The target was the bacterial ribonuclease P protein component.

Target sequence: MIHVGERVRYFFRKENRVKRRADFLDAYAHGKSYRRRGVHVFIRERESPDLPTRLGITVTRKVGRAVVRNRLKRVVREVFRLALPRLKSGFTVIVNVGPAATQMTFHELQAELHSVWTQARIWKDDDSAEN

Starting nanobody, numbered sequentially rather than by an antibody scheme: EVQLQASGGGLVQAGGSLRLSCAASGSFNEIEESAWYRQSPGKERELVAKSEDGETSYADSVKGRFTISNDAAKNTVDLQMNSLKPEDTAVYYCNAEFEVANGDLLFDEDVWGQGTQVTVSS

All structures and rankings below were computational predictions, and none was checked by experiment.

## Design 1

The first mutation was N to F at position 102, in the binder's CDR3, where the asparagine only grazed target R21 and L25. The design ranked level with the starting nanobody, which remained the running best. F102 lay against L25, but this hydrophobic contact brought no evident benefit.

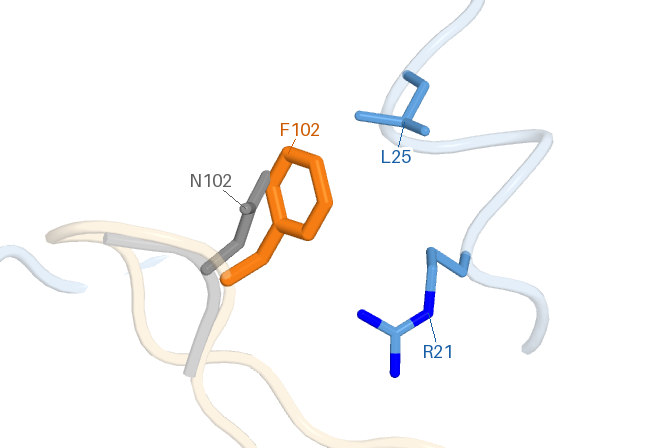
N to F at binder position 102 near target R21 and L25, with the old side chain gray, the new one orange and target residues blue. Only one of the repeated predictions is pictured each time, with dashes for its possible hydrogen bonds; the discussion ignores those that don't recur across predictions.

## Design 2

In CDR1, E to D at position 32 shortened a side chain that formed a salt bridge with target K73. The ranking was essentially unchanged, and the mutation was not kept. D32 made the same bridge, suggesting that either acid could reach the lysine.

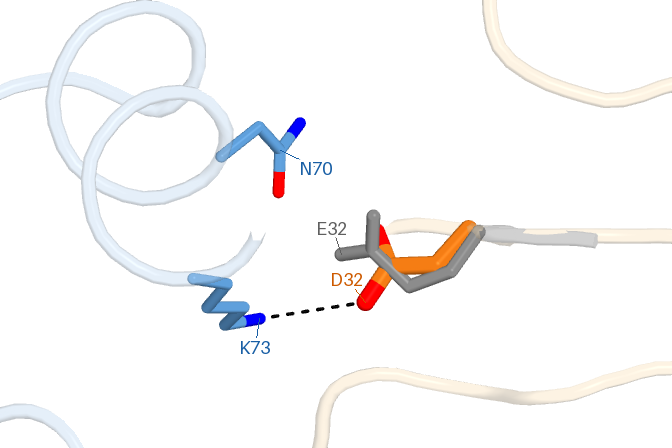
E to D at binder position 32, with target N70 and K73.

## Design 3

The mutation F to G at position 107 removed a CDR3 ring that rested against target F24 and T58. This design ranked far lower than the running best, and no reliable binding mode was predicted. Glycine probably left a hydrophobic patch uncovered, and may also have loosened the loop.

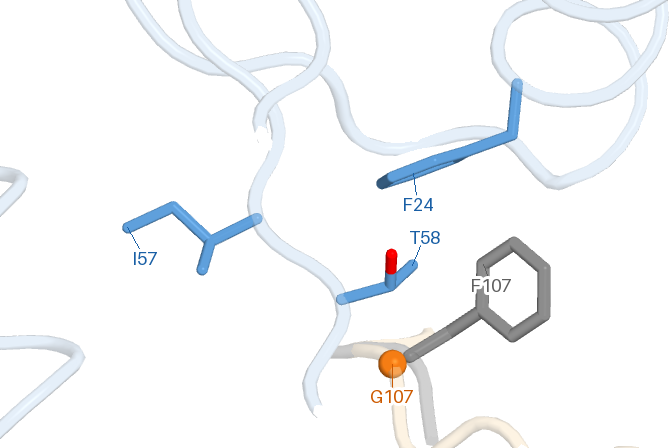
F to G at binder position 107, with target F24, I57 and T58.

## Design 4

Two CDR3 mutations were combined: E to G at position 97 and F to L at position 107. E97 had paired with target R17, and F107 had contacted F24 and T58. The pair ranked far lower and could not be placed confidently on the target. A lost charge, a more flexible backbone or a smaller hydrophobic group might have contributed, but this design could not distinguish them.

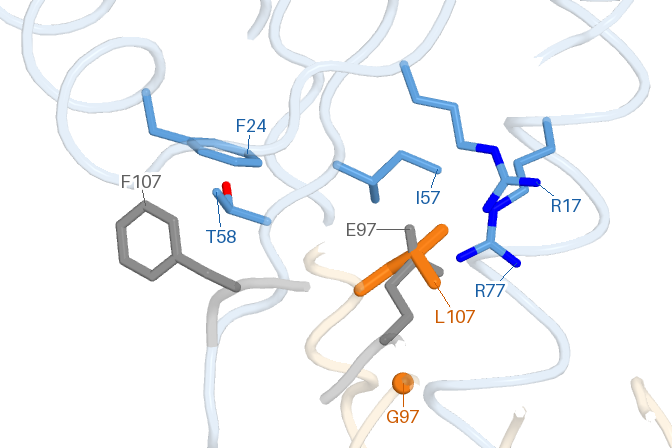
F to L at binder position 107 and E to G at position 97, laid onto the earlier design's pose, with target R17, F24, I57, T58 and R77.

## Design 5

This design carried E to Q at position 33, E to W at position 99 and L to I at position 106. In CDR1, E33 had formed a salt bridge with target R17. In CDR3, E99 had bridged R69 and K73, while L106 lay against R61 and R69 and hydrogen-bonded to V59, backbone to backbone.

The ranking fell far below the running best, and the predicted complex was uncertain. Removing acids from a basic surface was a plausible cause, as was branching close to the bonded backbone at 106, but no mutation was isolated.

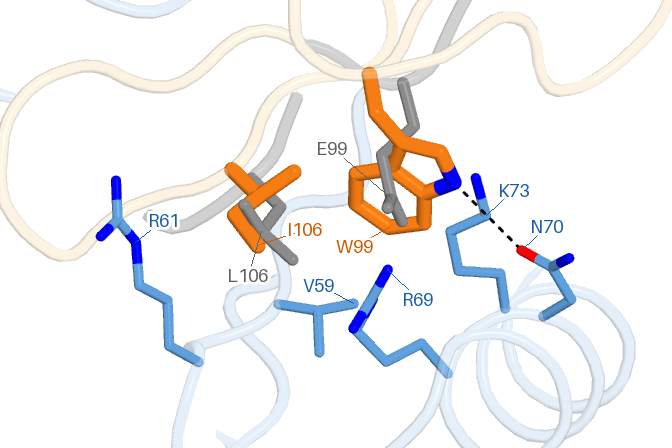
L to I at binder position 106 and E to W at position 99, with target V59, R61, R69, N70 and K73.

## Design 6

E to Q at position 30 neutralized a CDR1 residue that had only brushed target A66. The design ranked higher and became the running best. Q30 hydrogen-bonded to target N70. The glutamate had lacked a salt-bridge partner, so an amide able to both donate and accept hydrogen bonds probably suited the site better.

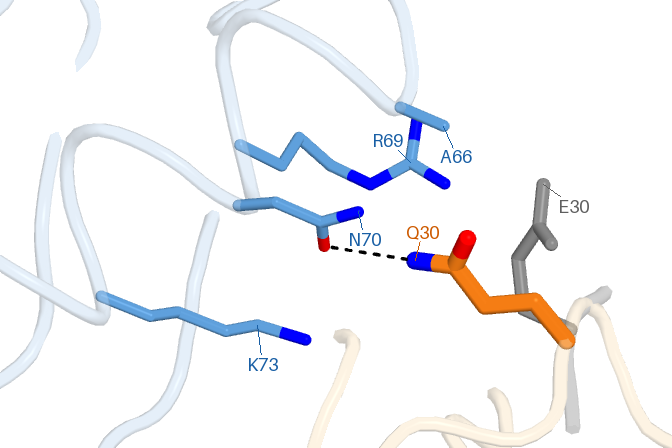
E to Q at binder position 30, with target A66, R69, N70 and K73.

## Design 7

F to L at position 107 was next made alone. In the running best, the ring touched target R21, F24 and T58. Leucine ranked higher and was carried forward.

L107 kept contact with R21 and F24 but not T58, and binder E109 gained a salt bridge with R21. A smaller hydrophobic group may have preserved the packing that glycine could not supply while letting the loop settle differently. The result also cast suspicion on G97 in design 4, although that design lacked Q30.

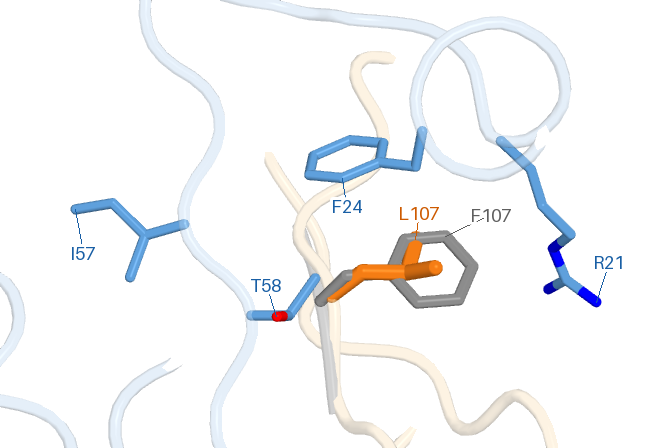
F to L at binder position 107, with target R21, F24, I57 and T58.

## Design 8

The mutation E to Q at position 97 removed the charge that paired with target R17. The design ranked about the same, so E97 stayed. Q97 lost the bridge and made only a marginal contact with K14. The bridge therefore seemed dispensable, and any harm from glycine here more likely reflected flexibility or lost bulk.

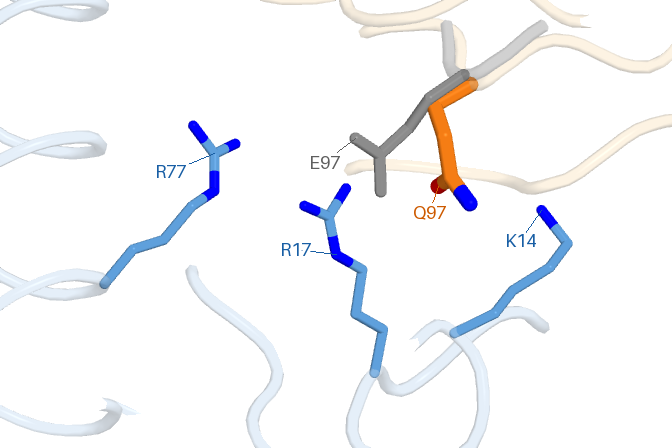
E to Q at binder position 97, with target K14, R17 and R77.

## Design 9

G to A at position 103 added a methyl group to a CDR3 residue whose backbone hydrogen-bonded to target R61. It ranked lower and was set aside. The bond persisted, so the contacts did not explain the drop. The loop may have favored a backbone shape more accessible to glycine.

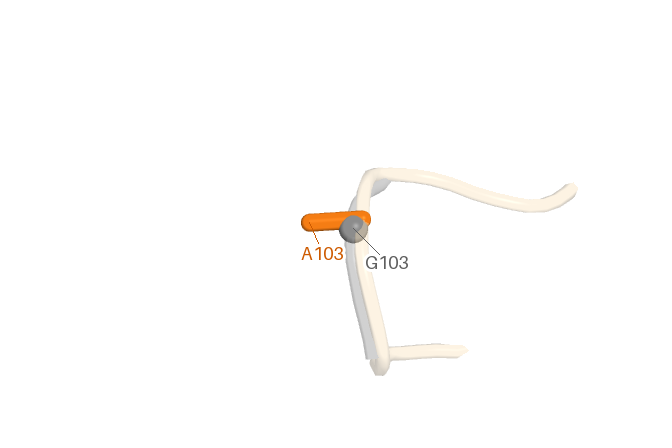
G to A at binder position 103, with no target residue near enough to be drawn.

## Design 10

D to R at position 53, in CDR2, was combined with L to T at position 106. D53 had formed a salt bridge with target R74, and L106 had contacted R61, R69 and the V59 backbone. The combination ranked far lower, with no dependable placement on the target. R53 could have been repelled by R74, and threonine offered less packing surface and, like isoleucine, branched near the backbone. Either mutation might have been responsible.

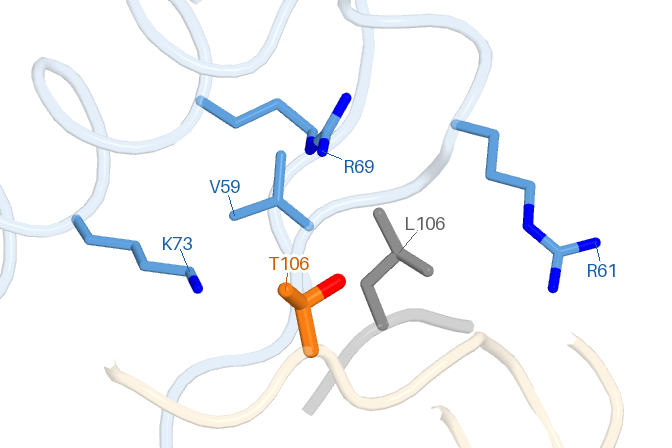
L to T at binder position 106, with target V59, R61, R69 and K73.

## Design 11

The mutations were E to L at position 33, L to I at position 105 and D to E at position 110. E33 had paired with target R17, and L105 had leaned on Y28. D110 had formed a salt bridge with K14 and met K19 through both packing and a backbone hydrogen bond. Together the three ranked higher, giving a new running best.

L33 scarcely reached R17, I105 contacted T58 as well as Y28, and E110 kept the aspartate's interactions. Binder N102 also gained a hydrogen bond to R21. Broader packing at 105 or longer reach at 110 may have helped, and the salt bridge at 33 was apparently not essential.

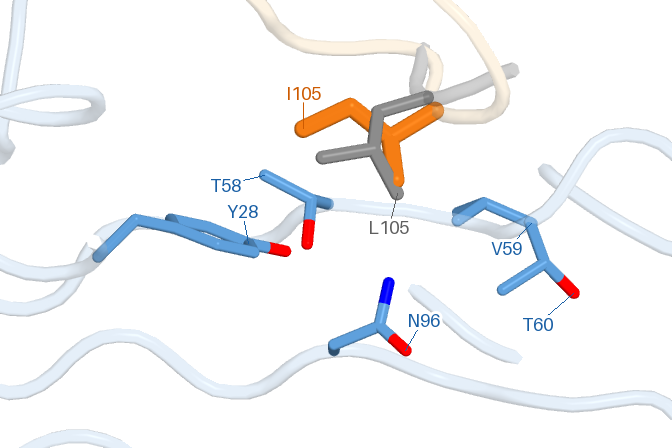
L to I at binder position 105, with target Y28, T58, V59, T60 and N96.

## Design 12

E to D at position 110 restored the original residue where the glutamate engaged target K14 and K19. The design ranked far lower, no convincing complex emerged, and E110 was retained. Aspartate had made the same contacts in earlier designs, so the contacts alone did not explain this. The longer side chain may have become necessary once L33 and I105 were present.

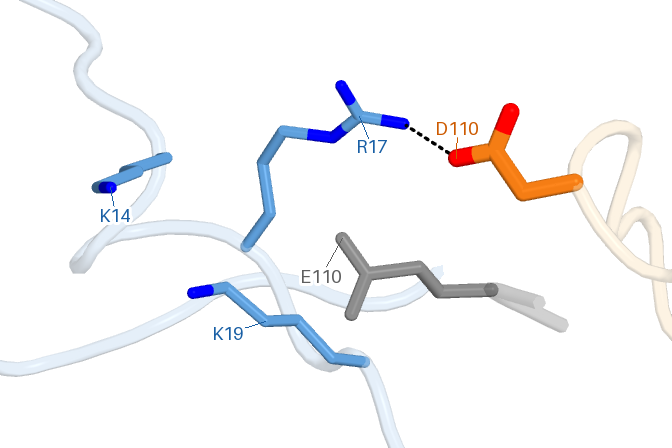
E to D at binder position 110, with target K14, R17 and K19.

## Design 13

E to D at position 32 was paired with L to Y at position 106. E32 had bridged to target K73, while L106 lay against R61 and R69 and bonded to the V59 backbone. This design ranked higher and replaced the running best.

Both new residues kept those contacts. Target R77 exchanged its salt bridge with binder D108 for bridges with E52 and D53. A tyrosine ring can lie favorably against arginines, and D32 alone had made no difference in design 2. Y106 was thus the likelier contributor, although it was never tested alone.

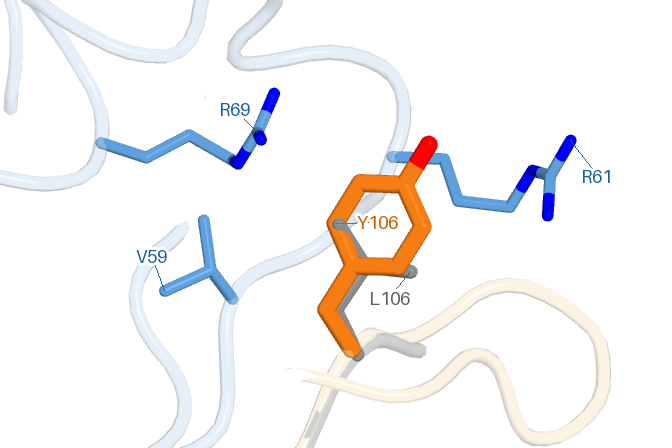
L to Y at binder position 106, with target V59, R61 and R69.

## Design 14

E to I at position 97 put a hydrophobic group in place of the acid paired with target R17. The ranking held steady, and the mutation was not adopted. I97 nestled against R17 and K19. Elsewhere, binder D53 gained a salt bridge with R74 and E110 one with K19, while D108 lost its bridge to K73 and touched F24. These shifts may have offset one another, and position 97 again tolerated losing its charge.

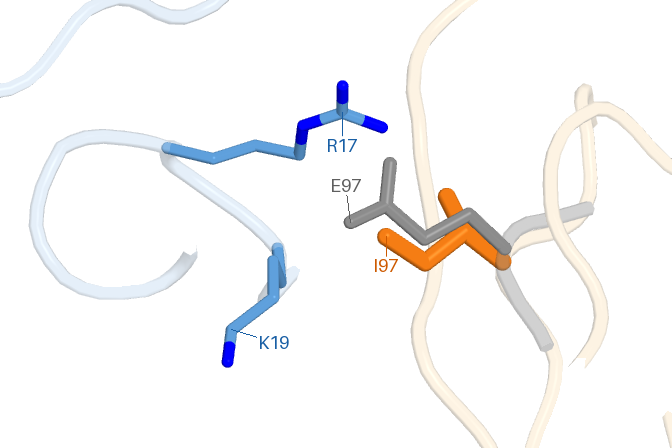
E to I at binder position 97, with target R17 and K19.

## Design 15

S to T at position 57 accompanied N to L at position 102. S57, in CDR2, had no consistent target partner, whereas N102 hydrogen-bonded to target R21. The design ranked neither higher nor lower, leaving the running best in place. T57 likewise made no lasting contact. L102 lay against R21 and L25, while binder L107 lost contact with R21, so the new packing seemed to be an even trade.

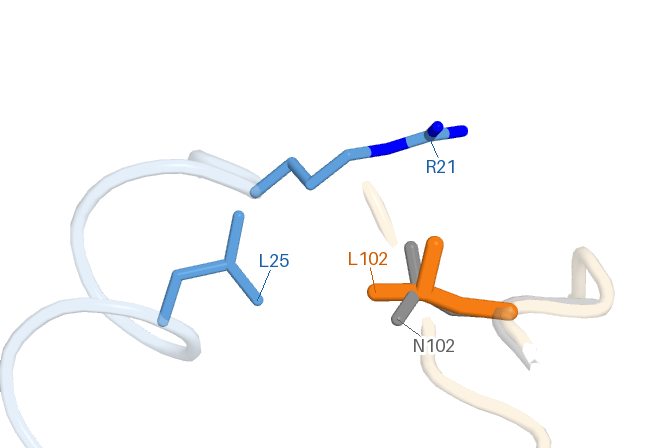
N to L at binder position 102, with target R21 and L25.

## Final design and target preferences

Design 13 was the best overall, ranking far higher than the start with a confidently predicted interface. It differed from the start by Q30, D32, L33, I105, Y106, L107 and E110.

Final sequence: EVQLQASGGGLVQAGGSLRLSCAASGSFNQIDLSAWYRQSPGKERELVAKSEDGETSYADSVKGRFTISNDAAKNTVDLQMNSLKPEDTAVYYCNAEFEVANGDIYLDEEVWGQGTQVTVSS

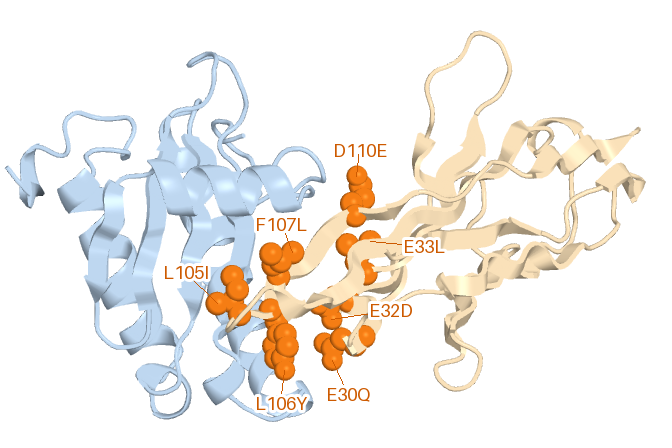
The whole final complex, with the target pale blue, the binder pale orange and side chains that differ from the start as orange spheres.

The predictions favored a CDR3 held by backbone hydrogen bonds from binder positions 104, 106 and 110 to target R61, V59 and K19. Within it, they favored an aliphatic residue at 105 against Y28 and T58, tyrosine at 106 beside R61 and R69, and leucine at 107 against R21 and F24.

Around this segment, the preferred designs matched the basic target with acids: binder D32, E99 and D108 at K73, E52 and D53 at R77, E109 at R21 and E110 at K14. Negative charge was not needed everywhere. Glutamine was preferred at 30, facing target N70, and positions 33 and 97 accepted uncharged residues. Hydrophobic groups at 102 offered no advantage.

The predictions argued against glycine at 107, alanine in place of G103, and aspartate at 110 once L33 and I105 were present. Glycine at 97, tryptophan at 99, arginine at 53, glutamine at 33, and isoleucine or threonine at 106 appeared only in combinations that ranked far lower, and so remained suspect rather than individually excluded.